# Mutational analysis of a nanobody against a phage VRR-NUC domain protein

The target was a VRR-NUC domain containing protein from an uncultured Caudovirales phage.

Target sequence: MIPISEAAFLQQVKALAYIHGWAFHHASPTQTAKGRWLTSGAPGFPDLVMAHPERGVIMAELKTTKGKTTAAQDGWMRALAPHVECYLWRPEDLTDIERRLSQC

Starting nanobody, numbered sequentially along the chain: QVQLQESGGGLVQAGGSLRLSCAASGNIDKILFMGWYRQAPGKERELVAGILIIGIELYADSVKGRFTISRDNAKNTVYLQMNSLKPEDTAVYYCAVLVQGTGNPDSLEVYWGQGTQVTVSS

Computed backbone of the complex, before any changes:
Amino acid sequence: MIPISEAAFLQQVKALAYIHGWAFHHASPTQTAKGRWLTSGAPGFPDLVMAHPERGVIMAELKTTKGKTTAAQDGWMRALAPHVECYLWRPEDLTDIERRLSQC
Amino acid sequence: QVQLQESGGGLVQAGGSLRLSCAASGNIDKILFMGWYRQAPGKERELVAGILIIGIELYADSVKGRFTISRDNAKNTVYLQMNSLKPEDTAVYYCAVLVQGTGNPDSLEVYWGQGTQVTVSS
Repeated sequence: MIPISEAAFLQQVKALAYIHGWAFHHASPTQTAKGRWLTSGAPGFPDLVMAHPERGVIMAELKTTKGKTTAAQDGWMRALAPHVECYLWRPEDLTDIERRLSQC
Repeated sequence: QVQLQESGGGLVQAGGSLRLSCAASGNIDKILFMGWYRQAPGKERELVAGILIIGIELYADSVKGRFTISRDNAKNTVYLQMNSLKPEDTAVYYCAVLVQGTGNPDSLEVYWGQGTQVTVSS
């Protein structure tokens, strides 16, 4: 098991997206000067969107191995899943992520 | 500020073997990926093989079982062993190194080697 931070995990996913030709968008919360987190858009919306003209559109949430989803995240994933490919990805999924992004 | 030195390549008969190498120097602390792309005349540059810093190896379907990627971490060098070469492997091969850029974690820098010709004759 490779112990990596969520930020390091994001960098690996971004590298894979680049390698396999996917457009890549990631939104993350920002922290205010008072330590509060600001979210852009609806709470729980997936932070990661990737698109490829031949391979599809993927929405995903990235977590550390121990990270948990919120109820809002779960609700969004449930609503999106019938219509768009959605994932919760953790570092141990990196081999599967590579395989999905490489599919021609 | 990453410098790449490629070596290997050349002319070989079908069924033969070649080994490419690519050494990275300079600001190498943030390397995410090292690997090889190739471009044949009239075609787009395509991934051949590479390795993520975390050790996951990537291969194009067309080279699986014939090509092997490896890395020497002490030398920051990646090697591509090309066995059972076919005329369709003829291309310019480019070393590619992906580096986490300066600034925010979403930045990504790509460095390319100058290219090395591989020609496989029947």

All structures and binding effects described here were computed, and would need to be confirmed by experiment.

(1) The first mutant changed glutamine 100 to phenylalanine and glycine 101 to proline in the binder's CDR3. Gln100 had rested against target Gln11, while Gly101 had no steady contact. The pair was predicted to be harmful, so the starting design remained the incumbent. Phe100 reached target Gln11 and Lys14, but binder Leu32 lost target Ala15. Proline may have constrained the loop, although this mutant could not separate the two mutations.

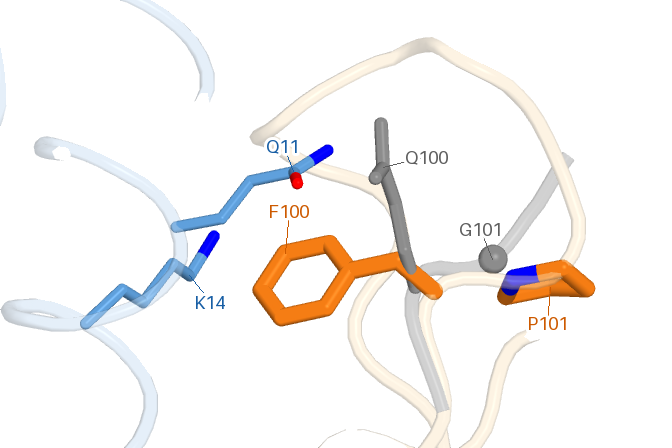
Glutamine 100 to phenylalanine and glycine 101 to proline, with old side chains in gray, new ones in orange, and target Gln11 and Lys14 in blue. Only one of the repeated predictions is pictured each time, with dashes for its possible hydrogen bonds; only those that persist from model to model count as bonds in the text.

(2) Phenylalanine 33 to tyrosine altered a CDR1 ring that lay against target Ile19. It was expected to hurt greatly. The complex could not be modelled reliably, leaving no contacts to explain the cost of an added hydroxyl in this background.

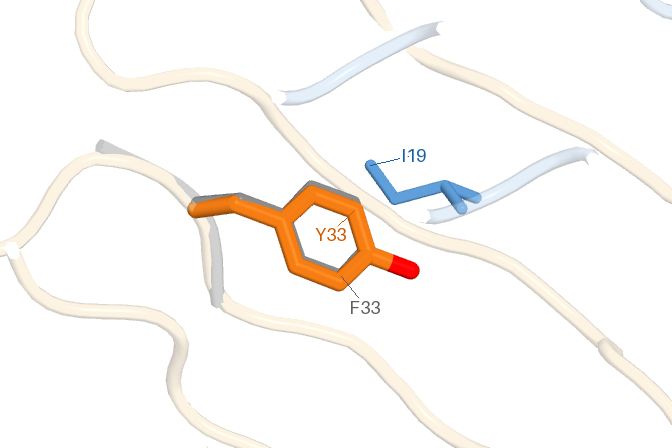
Phenylalanine 33 to tyrosine, beside target Ile19.

(3) Aspartate 106 to glutamate lengthened a CDR3 residue that had a backbone hydrogen bond with target Lys14. The mutation was predicted to be harmless but brought no gain, and was not retained. Glu106 kept that bond, hydrogen-bonded to target His26 and Ser28, and leaned on His26. The cost of desolvating and ordering a flexible, charged side chain may have offset these additions.

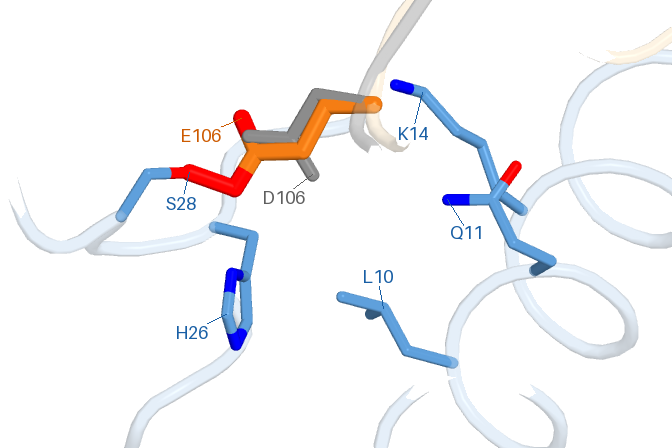
Aspartate 106 to glutamate, with target Lys14, His26 and Ser28.

(4) Isoleucine 56 to valine in CDR2 was paired with leucine 98 to tryptophan in CDR3. Ile56 had touched target Leu94, and Leu98 had sat against target Ala15, Tyr18 and Ile19. The combination was predicted to be very harmful. No dependable binding geometry emerged. Tryptophan plausibly crowded the target helix, though a contribution from valine could not be excluded.

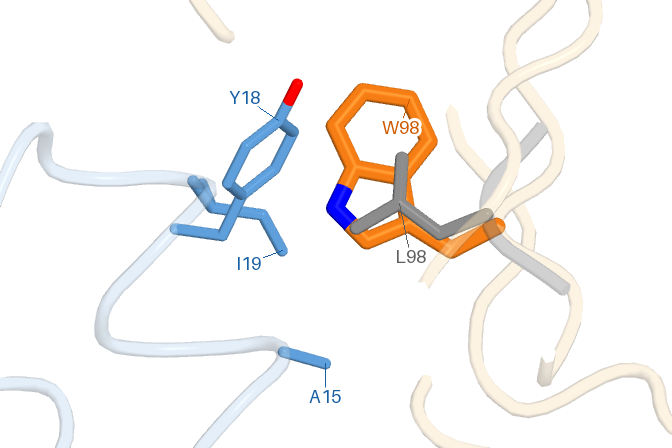
Leucine 98 to tryptophan, with target Ala15, Tyr18 and Ile19.

(5) The next mutant combined phenylalanine 33 to glutamine with proline 105 to arginine. Phe33 had contacted target Ile19, and Pro105 in CDR3 had a backbone hydrogen bond with target Gln11. Together they were expected to hurt severely. The binder's placement became uncertain, perhaps through loss of a nonpolar contact, loosening of CDR3, or both.

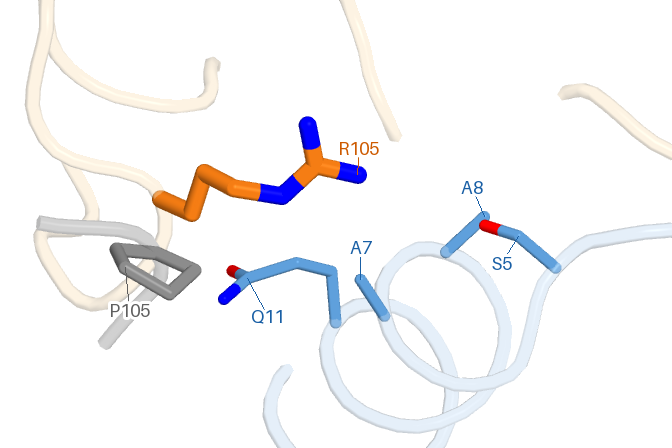
Proline 105 to arginine, with target Ser5, Ala7, Ala8 and Gln11.

(6) Valine 110 to tyrosine enlarged a CDR3 side chain that rested on target Tyr18. This was predicted to be helpful, and the mutant became the incumbent. Tyr110 only grazed target Tyr18 and Ile19, and Leu47 in the binder's framework lost its contact with Ile19, so the contacts did not explain the gain.

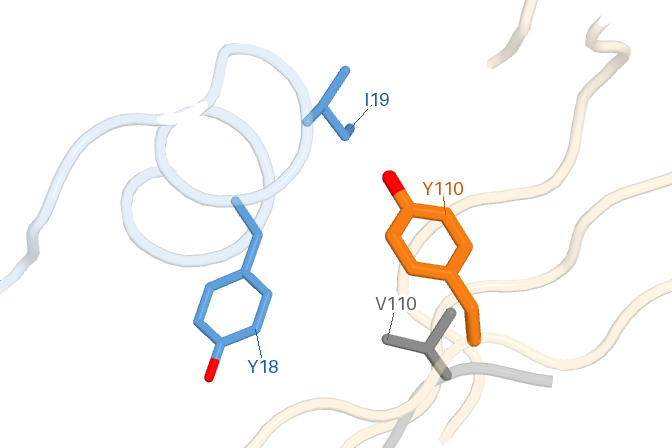
Valine 110 to tyrosine, with target Tyr18 and Ile19.

(7) With Tyr110 carried forward, leucine 52 to phenylalanine changed a CDR2 residue in contact with target Leu16. The mutation was expected to hurt. Phe52 spread across target Ala15, Leu16 and Ile19, binder Ile56 gained target Glu98, and binder Leu58 exchanged target Ile19 for His20. The ring may have won its wider footprint by displacing a well-seated neighbour.

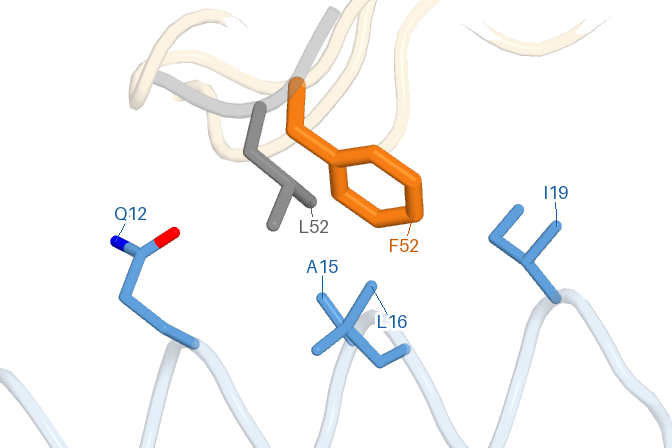
Leucine 52 to phenylalanine, with target Gln12, Ala15, Leu16 and Ile19.

(8) Isoleucine 56 to asparagine was tested with aspartate 106 to tyrosine. In the incumbent, Ile56 met target Leu94, while Asp106 only brushed target Lys14 and Tyr18. The pair was predicted to be strongly harmful. Asn56 made marginal contact with target Met1, Leu94 and Thr95. Tyr106 lay against target Phe24 and His26 and hydrogen-bonded to the latter's backbone, and binder Gln100 gained a hydrogen bond to target Gln11. These gains may have been outweighed by the loss of a nonpolar side chain at 56 or of a negative charge near Lys14.

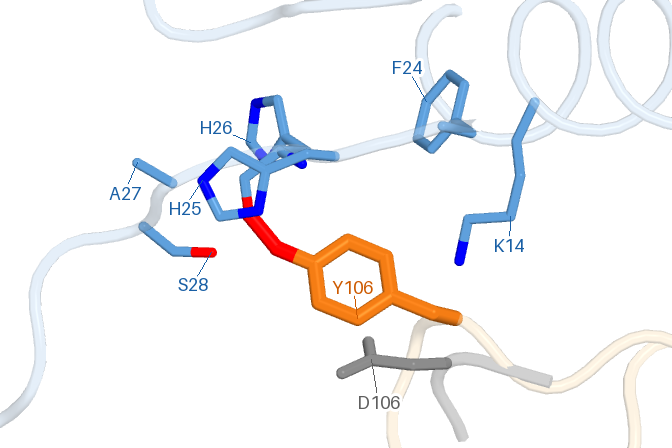
Aspartate 106 to tyrosine, with target Lys14, Phe24 and His26.

(9) Isoleucine 54 to aspartate replaced a CDR2 side chain lying against target Gln12 and Leu94. It was expected to hurt considerably. Asp54 stayed against Gln12 and hydrogen-bonded to it, but no longer reached Leu94. Binder Leu98 lost target Ile19, whose backbone gained a hydrogen bond from binder Tyr37. The polar bonds probably could not repay the cost of putting a charge beside a hydrophobic surface.

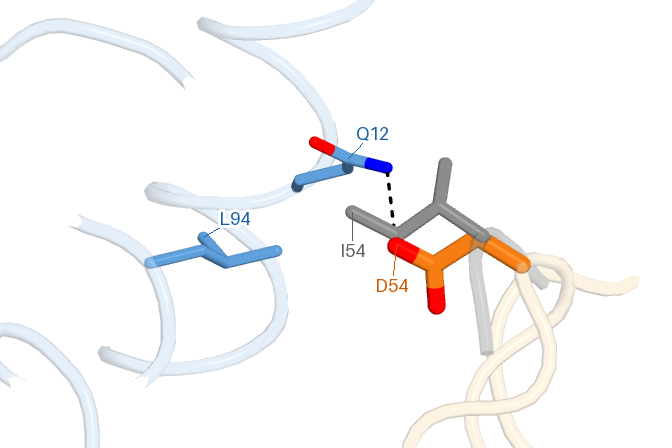
Isoleucine 54 to aspartate, with target Gln12 and Leu94.

(10) Leucine 52 to glutamine accompanied tyrosine 110 to leucine. Leu52 had pressed on target Leu16, and Tyr110 had skimmed target Tyr18 and Ile19. The prediction was that they would be very harmful. Gln52 scarcely reached Leu16 and Ile19, and Leu110 scarcely reached Tyr18. Binder Leu32 also lost target Ala15, and binder Ile54 lost target Gln12 and Leu94, suggesting a general loosening that neither mutation could be blamed for alone.

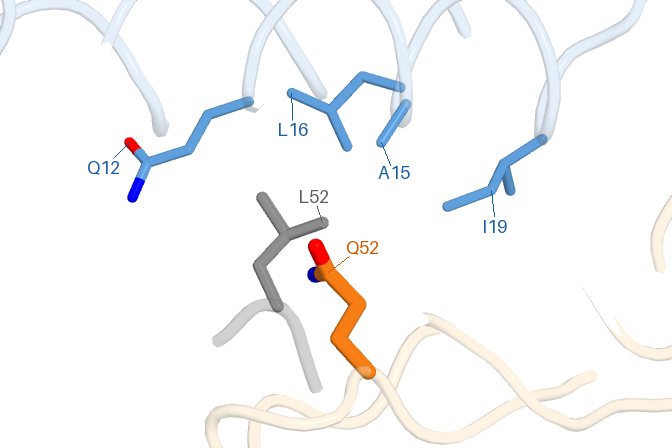
Leucine 52 to glutamine, with target Gln12, Ala15, Leu16 and Ile19.

(11) Leucine 52 to serine changed the same partner of target Leu16, this time alone. The mutation was predicted to be harmful. Ser52 left Leu16 and made only glancing contact with target Gln12. Taken with phenylalanine and glutamine, this suggested that the site suited a medium-sized aliphatic side chain.

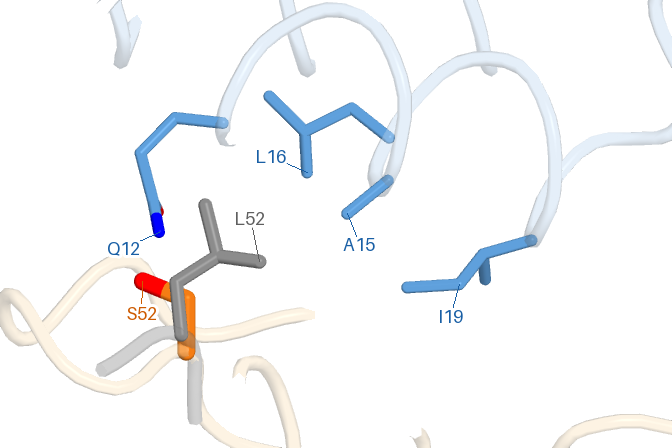
Leucine 52 to serine, with target Gln12, Ala15, Leu16 and Ile19.

(12) In CDR1, leucine 32 to phenylalanine altered a residue seated on target Ala15. This was expected to hurt badly. Phe32 contacted target Gln11 instead. Alanine allows a close approach to a helix, and the rigid ring probably could not occupy the space that leucine had filled.

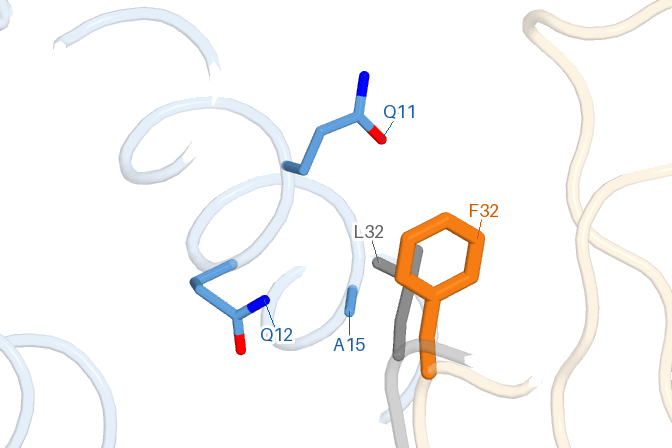
Leucine 32 to phenylalanine, with target Gln11, Gln12 and Ala15.

(13) Phenylalanine 33 to tyrosine was combined with leucine 108 to lysine. Phe33 had touched target Ile19, while Leu108 in CDR3 had lain against target Lys14 and Tyr18, with a backbone hydrogen bond to the latter. The pair was predicted to be highly harmful. No reliable complex was obtained. Lys108 might have been repelled by target Lys14, but Tyr33 alone had given a similar result in mutant 2, so the role of lysine remained uncertain.

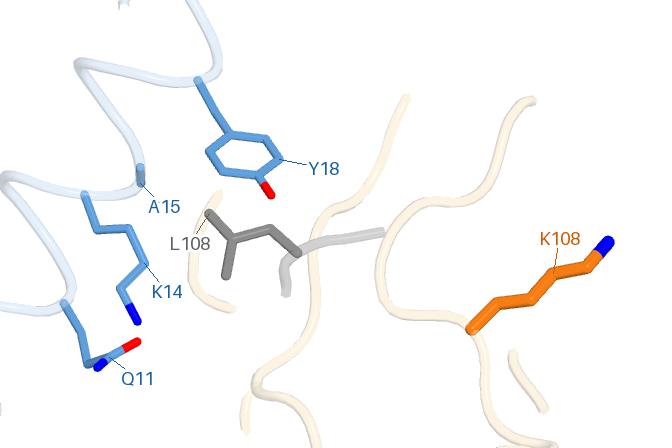
Leucine 108 to lysine, overlaid on the incumbent's pose, with target Gln11, Lys14, Ala15 and Tyr18.

(14) Leucine 58 to phenylalanine in CDR2 came with serine 107 to tryptophan in CDR3. Leu58 had contacted target Leu16, Ile19 and Glu98, whereas Ser107 had only brushed target Tyr18. The mutations were expected to help, and both joined Tyr110 in the new incumbent. Phe58 kept the same partners, and Trp107 remained peripheral. Binder Leu52 gained target Gln12, while binder Ile56 lost target Leu94. The ring at 58 may have filled its site more fully, although this mutant alone could not assign the credit.

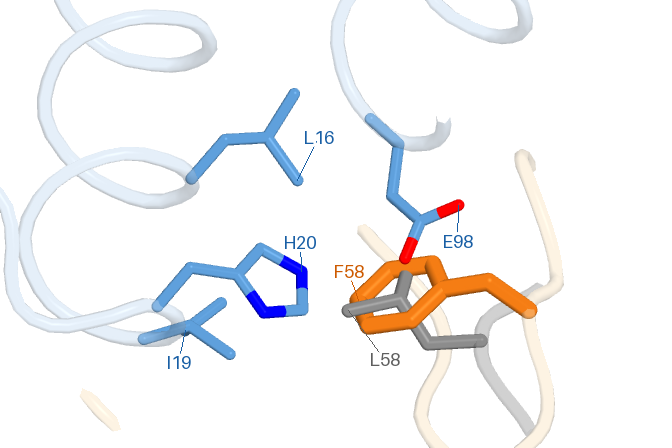
Leucine 58 to phenylalanine, with target Leu16, Ile19, His20 and Glu98.

(15) Glutamine 100 to phenylalanine was then made alone, at a position still touching target Gln11. It was predicted to be neutral, and the incumbent stood. Phe100 kept that contact and binder Tyr110 settled against target Tyr18, but binder Pro105 lost a backbone hydrogen bond with target Lys14. This tolerance pointed to proline as the liability in mutant 1, though the backgrounds differed.

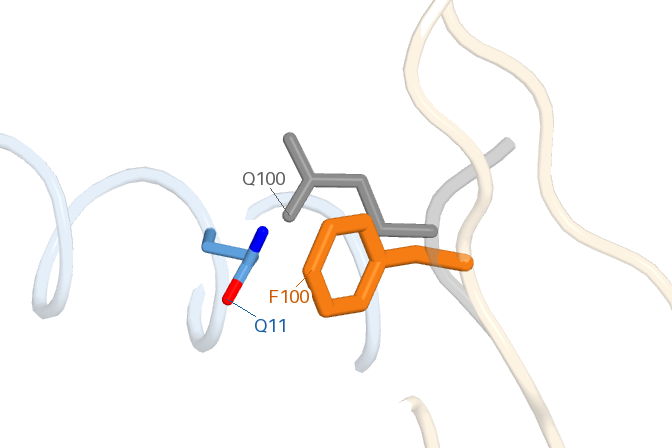
Glutamine 100 to phenylalanine, beside target Gln11.

(16) Phenylalanine 33 to tyrosine was repeated on the current incumbent, where the ring still met target Ile19. Here it was predicted to be harmless, without benefit, and was not kept. Tyr33 maintained the contact, although binder Leu98 lost its own with Ile19. The contrast with mutant 2 suggested that tolerance of the hydroxyl depended on the rest of the binder.

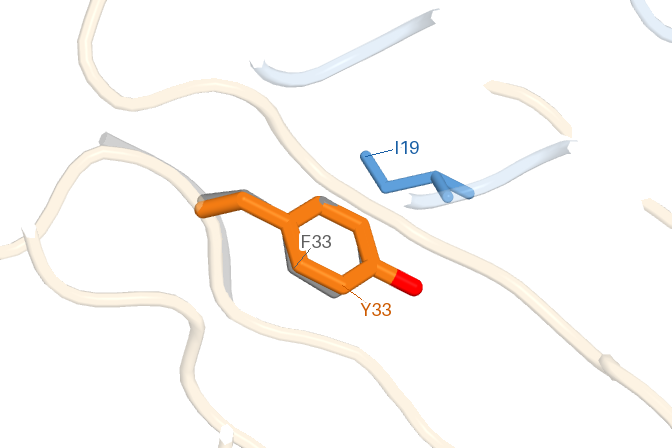
Phenylalanine 33 to tyrosine, with target Ile19.

(17) Phenylalanine 58 to leucine was paired with glutamine 100 to phenylalanine. Phe58 had covered target Leu16, Ile19 and Glu98, and Gln100 had touched target Gln11. The combination was expected to hurt. Both positions kept their partners, while binder Leu52 lost target Gln12 and binder Tyr110 gained target Tyr18. Because Phe100 alone had been neutral, the decline most likely came from position 58, supporting a contribution from its ring in mutant 14.

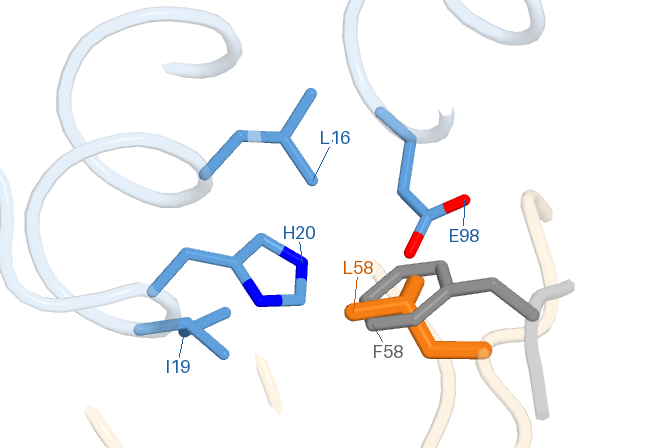
Phenylalanine 58 to leucine, with target Leu16, Ile19, His20 and Glu98.

(18) Leucine 52 to phenylalanine was combined with isoleucine 54 to aspartate. Both original residues had touched target Gln12, with Leu52 also on target Leu16 and Ile54 on target Leu94. The pair was predicted to be severely harmful. The binder could not be placed with confidence. Each mutation had been unfavourable alone, so crowding and a misplaced charge plausibly acted together in CDR2.

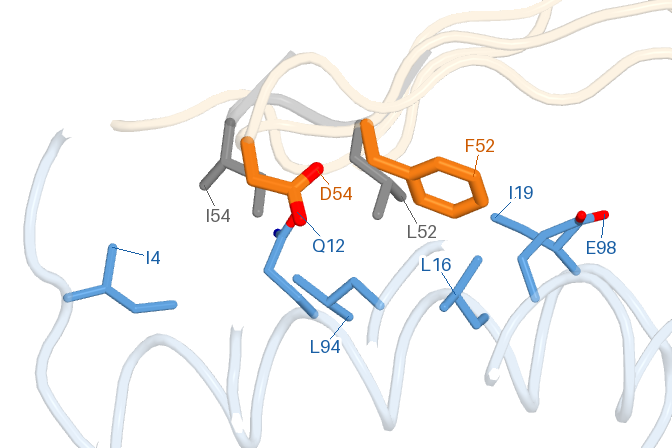
Leucine 52 to phenylalanine and isoleucine 54 to aspartate, overlaid on the incumbent's pose, with target Gln12, Leu16, Ile19 and Leu94.

The best design overall was mutant 14, carrying leucine 58 to phenylalanine, serine 107 to tryptophan and valine 110 to tyrosine. It was predicted to improve on the starting nanobody, and its interface was modelled with moderate confidence.

Final sequence: QVQLQESGGGLVQAGGSLRLSCAASGNIDKILFMGWYRQAPGKERELVAGILIIGIEFYADSVKGRFTISRDNAKNTVYLQMNSLKPEDTAVYYCAVLVQGTGNPDWLEYYWGQGTQVTVSS

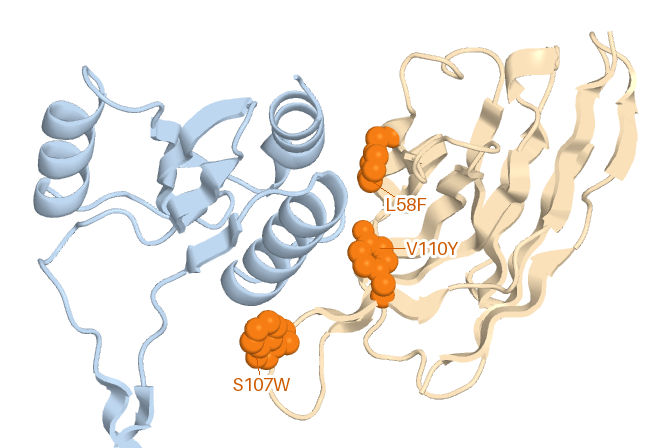
The final complex, with the target in pale blue, the binder in pale orange and the side chains that differ from the start as orange spheres.

The predictions favoured a largely nonpolar binder surface covering the target helix from Gln11 to Ile19 and extending to target Leu94 and Glu98. In CDR2, this meant leucine at 52 against target Leu16, isoleucine at 54 against target Leu94, and phenylalanine at 58 across target Leu16, Ile19 and Glu98. Binder Leu32, Leu98 and Leu108 supplied aliphatic contacts around target Ala15 and Tyr18, with an aromatic ring at binder position 33 on target Ile19. Binder Pro105 and Asp106 formed backbone hydrogen bonds with target Lys14, and Asp106 added a salt bridge. Tyrosine was favoured at 110 for unexplained reasons, whereas Trp107 was never tested alone. Framework Lys64 of the binder lay near target Arg99, a possible repulsion that also went untested.

The predictions disfavoured polar replacements at binder position 52, aspartate at 54, and phenylalanine at 32 or 52. Tryptophan at 98, asparagine at 56 and lysine at 108 were suspect only on the evidence of paired mutations. Phenylalanine at 100 and glutamate at 106 were tolerated without gain. Additional contacts were often not enough to improve a design, and the predictions appeared to favour side chains whose size and polarity preserved the packing of their neighbours.